Sequence changes in a 72-residue minibinder against a VapC family toxin

The target is the type II toxin-antitoxin system VapC family toxin from Candidatus Bathyarchaeota archaeon, possibly one domain of it.

Target sequence: MERNEEIVVDASVVVKWFVEEEYSTEALKLRNDYVVRLIDVVAPALLPFEVLNALRYNPEFGEKDLKEVAEALMKYDLWLFPILGKLAERTIENALKYDITIYDSSYISLAEVEDKPLYTADEKLLMKLKGNFYAHHITEYKRKI

Starting binder sequence: QEPPLTIEEMEKYLDIFDKLQKRILKFLDDNDGKMSFADFLKFIKIAIDIMSYAHSFRKEFRKIYYEQLRKQ

Predicted starting complex, target first:
Amino acid sequence: MERNEEIVVDASVVVKWFVEEEYSTEALKLRNDYVVRLIDVVAPALLPFEVLNALRYNPEFGEKDLKEVAEALMKYDLWLFPILGKLAERTIENALKYDITIYDSSYISLAEVEDKPLYTADEKLLMKLKGNFYAHHITEYKRKI
Amino acid sequence: QEPPLTIEEMEKYLDIFDKLQKRILKFLDDNDGKMSFADFLKFIKIAIDIMSYAHSFRKEFRKIYYEQLRKQ
Repeated sequence: MERNEEIVVDASVVVKWFVEEEYSTEALKLRNDYVVRLIDVVAPALLPFEVLNALRYNPEFGEKDLKEVAEALMKYDLWLFPILGKLAERTIENALKYDITIYDSSYISLAEVEDKPLYTADEKLLMKLKGNFYAHHITEYKRKI
Repeated sequence: QEPPLTIEEMEKYLDIFDKLQKRILKFLDDNDGKMSFADFLKFIKIAIDIMSYAHSFRKEFRKIYYEQLRKQ
């Protein structure tokens, strides 16, 4: 069965789908490619919590705005993976290996388990993951038509 | 109920969906940041529904096509 290219994204990328900030142009290009199914996007099931929590502390987002974000996240219908089994084991290993949180580790660990690239705008995370084959800055994302 | 689509008919719909995909992508690329959030959510909801349907249609086509090859 042939499938579209799958990629992993984290909250630093998905937040930029809702807020104009640095690297929003790159993040939106990826979002648009997903909407038209040129790519598939996967993430740990943690992702919606992290997006909503980041926007919760943004003064531009009131209750109505946050509810609209939640609706959009549902409509995007990203493929979300629970942190269980092989993914949980890899997440624990990578958190200790790279000295990062379980939360941050889940994204790179999903990328490794699925053998797919992770795109992130979190430059501090990328510094801690230096040398990891799967980790890429969002500016490295290229549309592969 | 109407008869099921032939392989040739399904291929024509796939071509229509491919052209629609390109037009939706161009619209999104050209209009990022230019729409109100409310208008964008309305458009994105419609676009996602159409593209999800097209994706499911392509999967069904592959299933039917390979089943017909297997019967030969």

The structures and outcomes reported here are computed, not measured: the effect of each substitution was inferred from how a structure prediction model rated the interface.

Trial 1 combined Q21V + D32N + I48E + R62L in the starting design, the first parent. Predicted affinity was lower than the parent's, so the starting design was kept. In the parent, Gln21 on the binder's first helix hydrogen-bonded to the backbone of target Val36 and packed against that residue; Val21 held no lasting contact. Asp32, in the loop between the binder's helices, formed a salt bridge with target Arg31, which Asn32 reduced to a hydrogen bond. On the second helix, Ile48 had packed against target Val35, Lys75 and Tyr76, whereas Glu48 made only a salt bridge with target Arg37. Arg62 lost its hydrogen bond to the backbone of target Glu2. A likely reason is that the new polar contacts did not repay the lost packing, though the four substitutions cannot be separated.

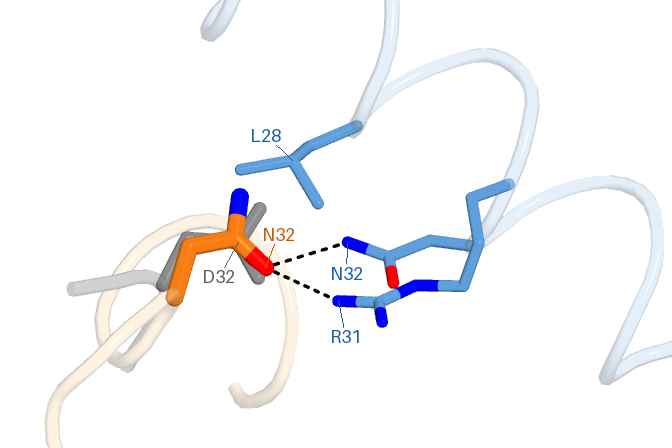
Close-up of D32N, with the old side chain in gray, the new one in orange and target residues Leu28, Arg31 and Asn32 in blue. Here and below, any dashes link polar atoms that lie close in one sampled model; a bond that most other predictions lack is treated as absent in the text.

Trial 2 tested Q21L + I44V + I48M + H55Y. The variant was a far poorer predicted binder than the parent, which stayed in place. The model could not place it with confidence, so its new contacts cannot be read. What was put at risk is clearer: the Gln21 contacts with target Val36, and the packing of binder Ile44 and Ile48 on target Val35 and Tyr76. His55, further along the second helix, had only grazed target Asn4. All the replacements at 21, 44 and 48 were still nonpolar, so loss of greasy character alone does not explain the result.

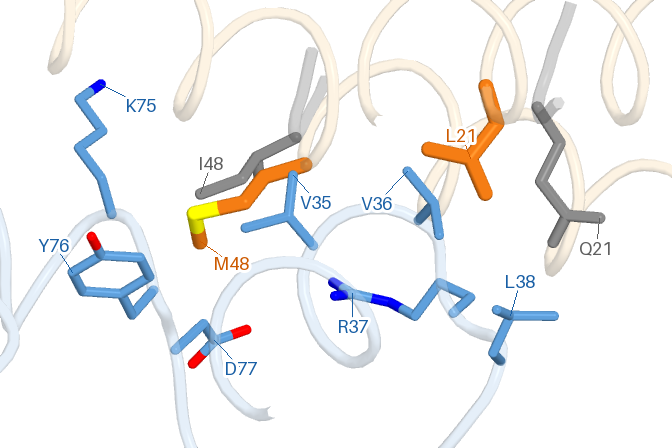
Close-up of I48M and Q21L, laid onto the earlier design's pose, with target residues Val35, Val36, Arg37, Leu38, Lys75, Tyr76 and Asp77.

Trial 3 paired L25A + I48R. It was predicted to bind far worse than the parent and was not carried forward. Leu25, on the binder's first helix, had packed against target Asn32, Val36 and Arg143, and alanine is too small to fill the same space. Arg48 replaced a nonpolar side chain that had rested on target Val35, Lys75 and Tyr76. No reliable pose emerged, and the pair does not show which substitution did the harm.

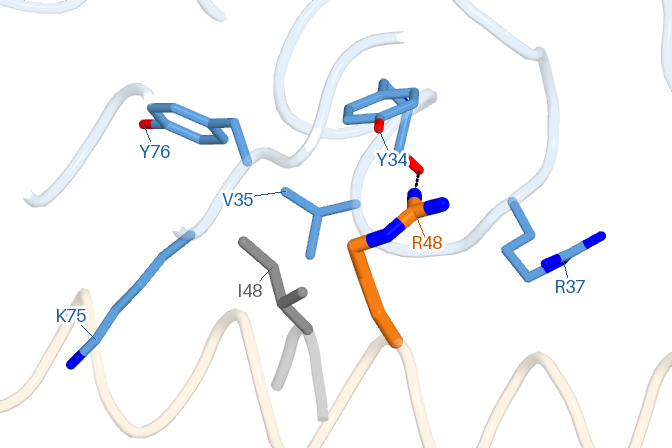
Close-up of I48R, with target residues Tyr34, Val35, Arg37, Lys75 and Tyr76.

Trial 4 brought together Q21A + I48D. Predicted affinity was far lower, and the parent again stood. Ala21 cannot make the side-chain hydrogen bond that Gln21 made to the backbone of target Val36, and the short, charged Asp48 is a poor substitute for an isoleucine packed on target Val35, Lys75 and Tyr76. The binding pose was uncertain, so these losses are the probable cause rather than an observed one.

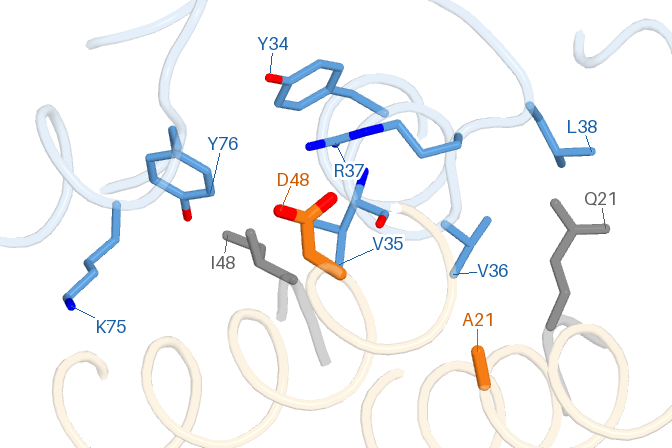
Close-up of I48D and Q21A, laid onto the earlier design's pose, with target residues Tyr34, Val35, Val36, Arg37, Leu38, Lys75 and Tyr76.

Trial 5 made four substitutions, D29E + I44V + M51G + H55Y. The result was a far poorer predicted binder, and the parent was retained. Asp29 on the first helix had hydrogen-bonded to target Asn32 and bridged to target Arg143; glutamate keeps the charge but is longer. On the second helix, Ile44 had packed on target Val35 and Tyr76, and Met51 on target Val35 and Val36. Glycine has no side chain with which to replace methionine's packing, which may have contributed, but the pose was not confident and the group cannot be untangled.

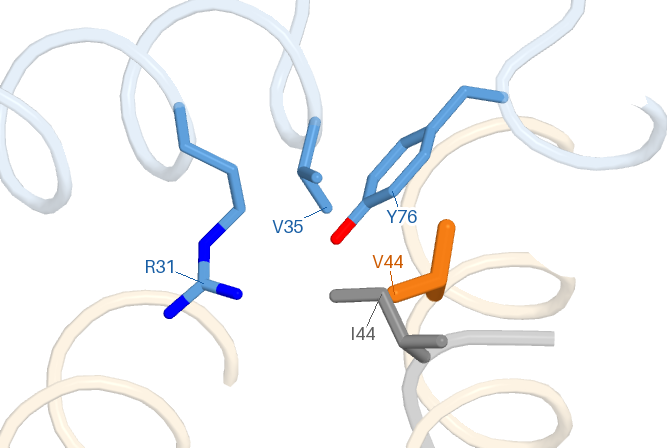
Close-up of I44V, with target residues Arg31, Val35 and Tyr76.

Trial 6 introduced A38L + R62Y. The variant was predicted to bind better than the parent and replaced it. Ala38, near the start of the binder's second helix, had touched nothing on the target steadily; Leu38 packed against target Asp65. At the other end of that helix, Tyr62 gave up Arg62's hydrogen bond to the backbone of target Glu2 without a lasting contact in exchange, and Ile44 no longer packed on target Val35. The larger nonpolar side chain at 38 offers a plausible reason for the gain, but the two substitutions were not tested apart.

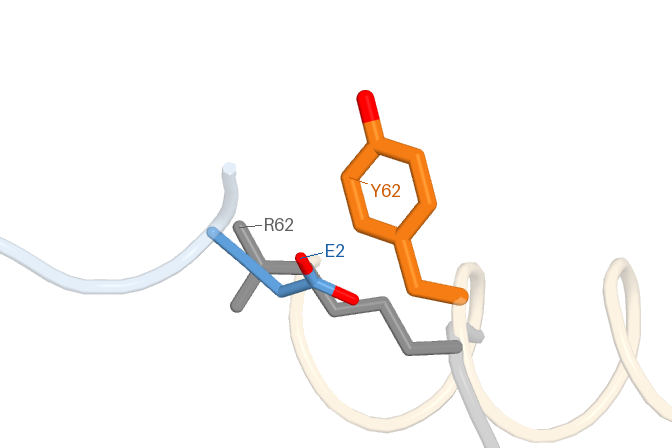
Close-up of R62Y, with target residue Glu2.

Trial 7 applied K45F + M51G to this new parent. Predicted affinity was far lower, and the variant was dropped. In the middle of the second helix, Lys45 had formed a salt bridge with target Glu71 and packed along target Lys75; phenylalanine cannot keep the charge pairing. Met51 had packed on target Val35 and Val36, contacts that glycine cannot supply. The model settled on no dependable pose, so the share of each substitution remains unknown.

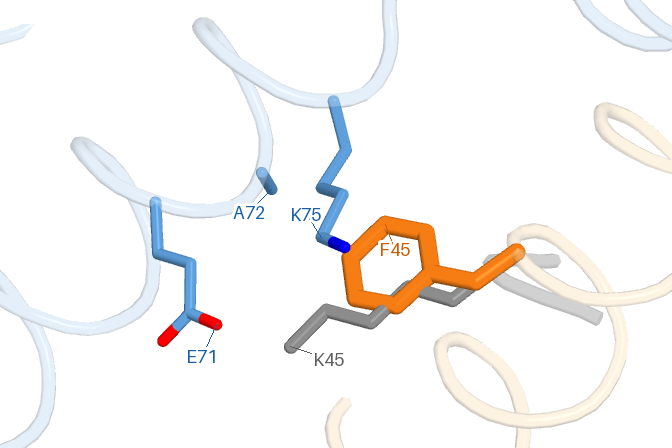
Close-up of K45F, with target residues Glu71, Ala72 and Lys75.

Trial 8 joined D29N + K45F + I48R + Y66N. This was a better predicted binder than the parent and became the next one. Asn29 kept the hydrogen bond to target Asn32 but lost the salt bridge with target Arg143. Phe45 exchanged Lys45's salt bridge with target Glu71 for packing across target Ala72, Lys75 and Tyr76. Arg48 left target Lys75 and Tyr76, yet it still packed on Val35, added Tyr34, and hydrogen-bonded to both the side chain and the backbone of Tyr34, despite lying near the like charge of target Arg37. Residue 66, near the binder's end, mattered little to the contacts either way. The broad aromatic surface at 45 and the mixed packing and hydrogen bonding at 48 may account for the gain, although the credit cannot be divided.

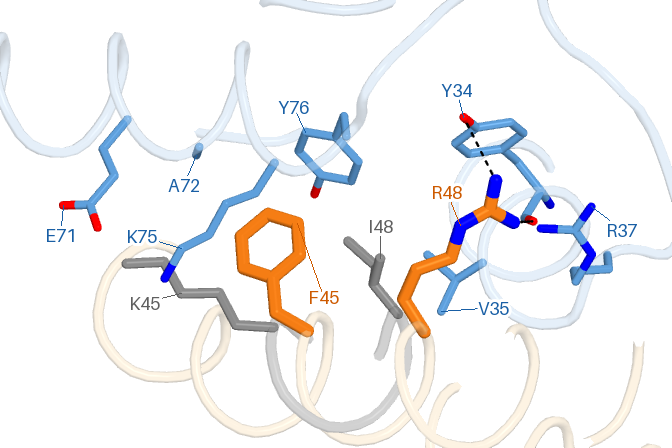
Close-up of I48R and K45F, with target residues Tyr34, Val35, Arg37, Glu71, Ala72, Lys75 and Tyr76.

Trial 9 changed L25F + F37L + F40Y + R58K. It was predicted to bind far worse, and the parent was kept. Phe25 actually touched more of the target than Leu25 had, adding Asp33 and Arg143 to Asn32 and Val36. Near the start of the second helix, Leu37 still packed on target Phe18, Val19 and Leu28 but lost Glu20. Tyr40 stayed at the margin beside target Arg31, and Ile44 lost its packing on target Val35. These modest contact changes do not fully explain so large a drop.

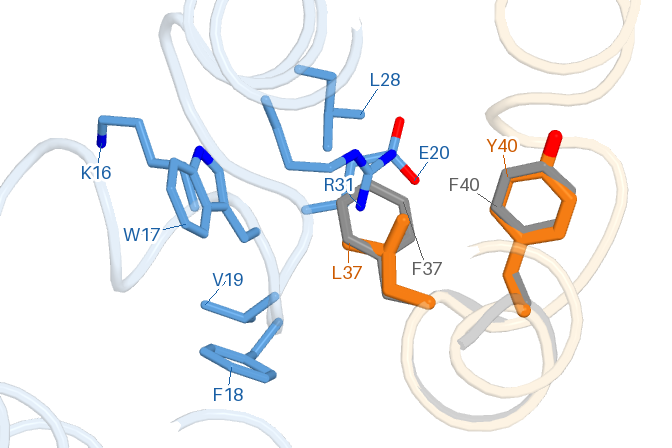
Close-up of F37L and F40Y, with target residues Lys16, Trp17, Phe18, Val19, Glu20, Leu28 and Arg31.

Trial 10 tried I24L + F37P. Predicted affinity fell below the parent's, though less severely than in the previous trial, and the variant was set aside. Leu24 on the first helix packed on target Val36 just as Ile24 had. Pro37, by contrast, retained only target Phe18 from a set that had also included Val19, Glu20 and Leu28. Proline's smaller, nonaromatic side chain probably covers this patch less well than phenylalanine.

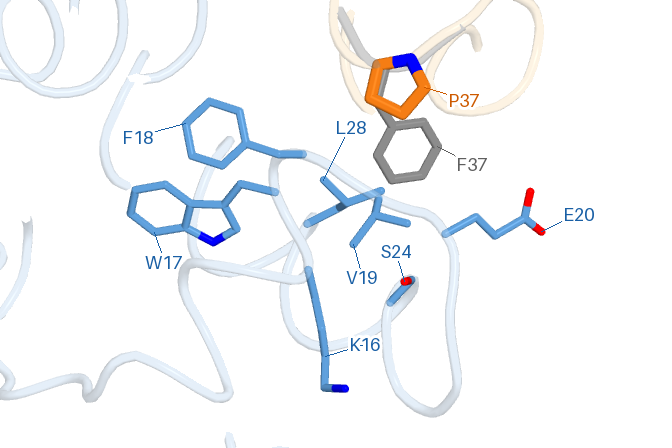
Close-up of F37P, with target residues Lys16, Trp17, Phe18, Val19, Glu20, Ser24 and Leu28.

Trial 11 substituted F37D + F40L. The outcome was a far poorer predicted binder, leaving the parent unchanged. Asp37 made no steady contact where Phe37 had packed on target Phe18, Val19, Glu20 and Leu28. Nearby, Leu38 lost target Asp65, and Leu41 lost target Phe18 and Tyr76. Phe40 had contributed little beyond a light touch on target Arg31. A small negative charge is likely a poor match for the largely nonpolar patch that Phe37 had covered.

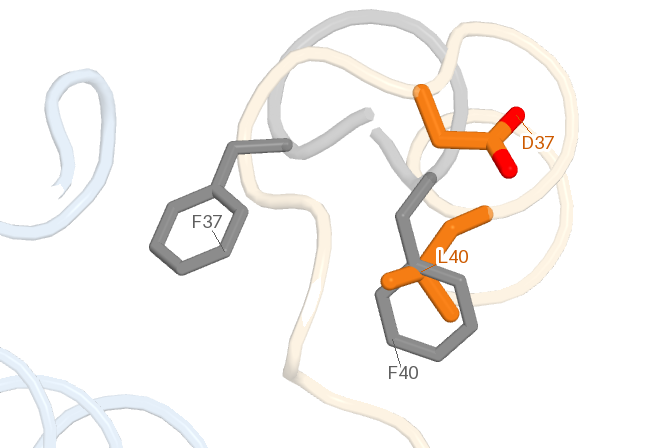
Close-up of F37D and F40L, with the old binder laid onto the new pose and no target residue close enough to be drawn.

Trial 12 assembled D32F + L38N + K59L + Y62N. Compared with the parent, it was predicted to bind far worse, and it went no further. Phe32 in the loop still packed on target Leu28 but could not replace Asp32's salt bridge with target Arg31 or its hydrogen bond to target Asn32. Asn38 lost the packing of Leu38 on target Phe61 and Asp65. Toward the end of the second helix, Lys59 and Tyr62 had both packed on target Met1, and neither replacement did. The lost charge pairing and packing probably both counted, in proportions this trial cannot show.

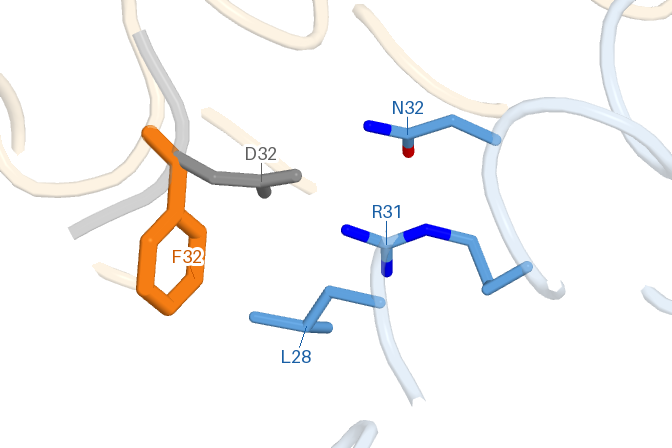
Close-up of D32F, with target residues Leu28, Arg31 and Asn32.

Trial 13 combined L28A + I44M. Predicted affinity was far lower, and the parent held its place. Leu28, on the first helix, had packed on target Asn32 and Val35, while Ile44, on the second, had packed on target Arg31, Val35 and Tyr76. Alanine offers much less surface than leucine, a probable weakness here. Methionine remains nonpolar, so its part is harder to judge, especially as the model gave no trustworthy pose.

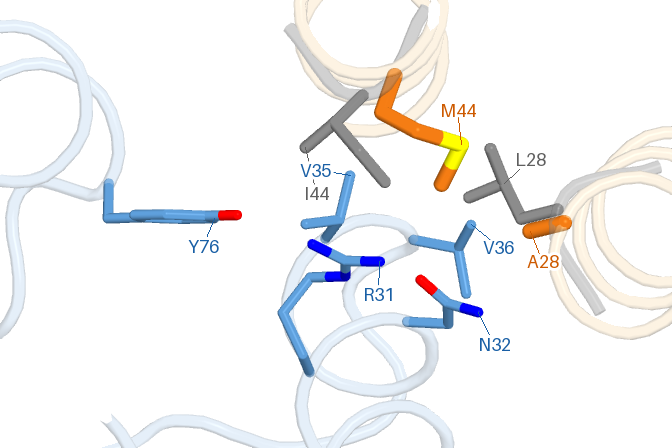
Close-up of I44M and L28A, with target residues Arg31, Asn32, Val35, Val36 and Tyr76.

Trial 14 made the substitutions L25I + L38E + L41I + I44E. This too was a far poorer predicted binder, and the parent remained. Two changes kept a nonpolar side chain: Leu25 had packed on target Asn32 and Val36, and Leu41 on target Phe18 and Tyr76. The other two brought in negative charge, at 38 beside target Phe61 and Asp65, and at 44 against target Arg31, Val35 and Tyr76. Placing glutamate near Asp65 and in nonpolar surroundings is a likely fault, but the uncertain pose allows no firmer reading.

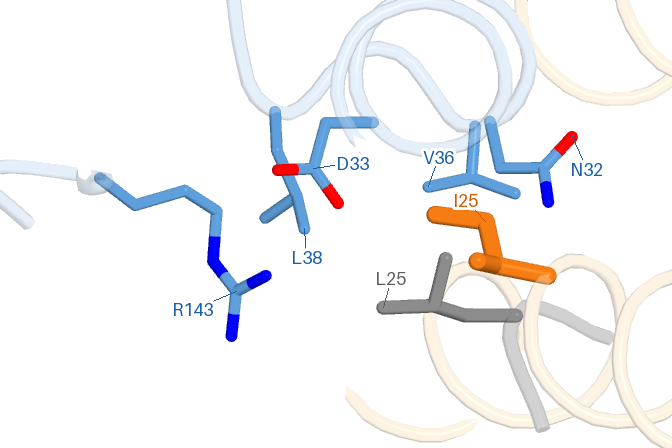
Close-up of L25I, laid onto the earlier design's pose, with target residues Asn32, Asp33, Val36, Leu38 and Arg143.

Trial 15 introduced S52N + Y65R. The variant was predicted to bind better than the parent and took over from it. Asn52, on the second helix, hydrogen-bonded to target Arg37 as Ser52 had, and residue 65 made no steady contact before or after. The one gain lay elsewhere: Arg48 added a hydrogen bond to the backbone of target Val35. The contacts therefore give only a thin explanation for the improvement.

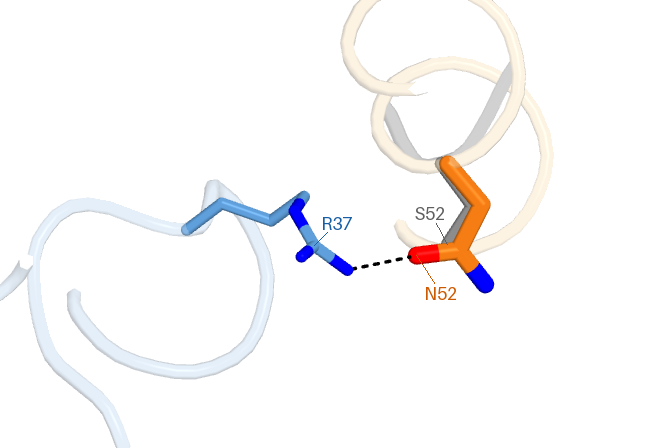
Close-up of S52N, with target residue Arg37.

Trial 16 replaced two first-helix lysines, K22V + K26D. Predicted affinity was about the same, and the parent was kept. Neither position touched the target steadily before or after, which fits the lack of effect even though one substitution removed a charge and the other reversed it.

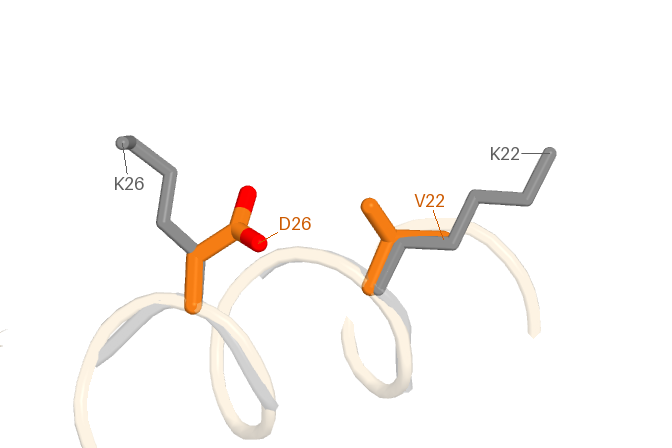
Close-up of K22V and K26D, with no target residue close enough to be drawn.

The best design overall was the variant from trial 15, which carried A38L + R62Y + D29N + K45F + I48R + Y66N + S52N + Y65R relative to the start. It was predicted to bind far better than the starting design, with a confidently modelled interface.

Final binder sequence: QEPPLTIEEMEKYLDIFDKLQKRILKFLNDNDGKMSFLDFLKFIFIARDIMNYAHSFRKEFYKIRNEQLRKQ

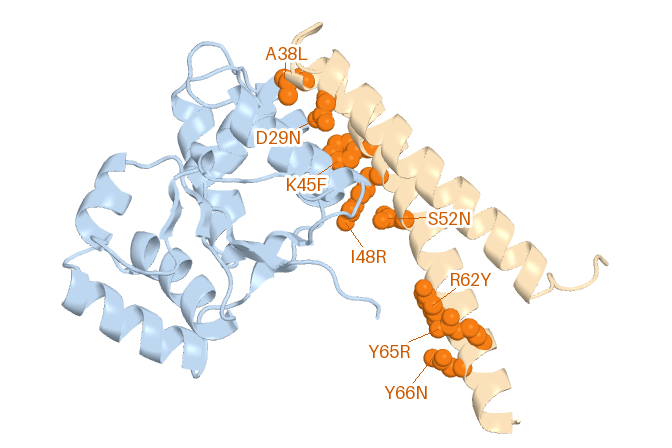
The whole final complex, with the target in pale blue, the binder in pale orange and the side chains that differ from the start as orange spheres.

Taken together, the predictions favor a binder that lays two helices over a mostly nonpolar surface edged with polar and charged groups. On the first helix, they favor Leu25 and Leu28 against target Asn32, Val35 and Val36; alanine, phenylalanine and isoleucine at 25, and alanine at 28, appeared only in variants that fared far worse. Gln21 is best kept for its paired packing and hydrogen bond at target Val36, since valine, leucine and alanine there all came in losing groups. Ile24 also packs on Val36, but its one replacement, leucine, kept that contact, so its importance is less certain.

On the second helix, an aromatic side chain at 37 is the clearest need: leucine, proline and aspartate all accompanied losses around target Phe18, Val19, Glu20 and Leu28. Leucine at 38 and 41 and isoleucine at 44 extend the nonpolar contact, and valine, methionine and glutamate at 44 all belonged to failed combinations. Phenylalanine at 45 suits target Ala72, Lys75 and Tyr76, though it succeeded in one combination and failed beside M51G. Methionine at 51 is worth keeping, as both variants with glycine there did far worse.

Polar side chains earn their place where they meet specific partners. Asp32 pairs with target Arg31 and Asn32, and both asparagine and phenylalanine there came with losses. Asparagine at 29 is enough to hold target Asn32, and asparagine at 52 reaches target Arg37. Position 48 calls for a long side chain that can both pack and hydrogen-bond: arginine did so in the better design, although it failed beside L25A, while glutamate, aspartate and methionine all came in losing variants. The main things to avoid are small or negatively charged residues in the nonpolar core, and proline at 37. Because most substitutions were tested in groups, these preferences are stronger as a pattern than as verdicts on single residues.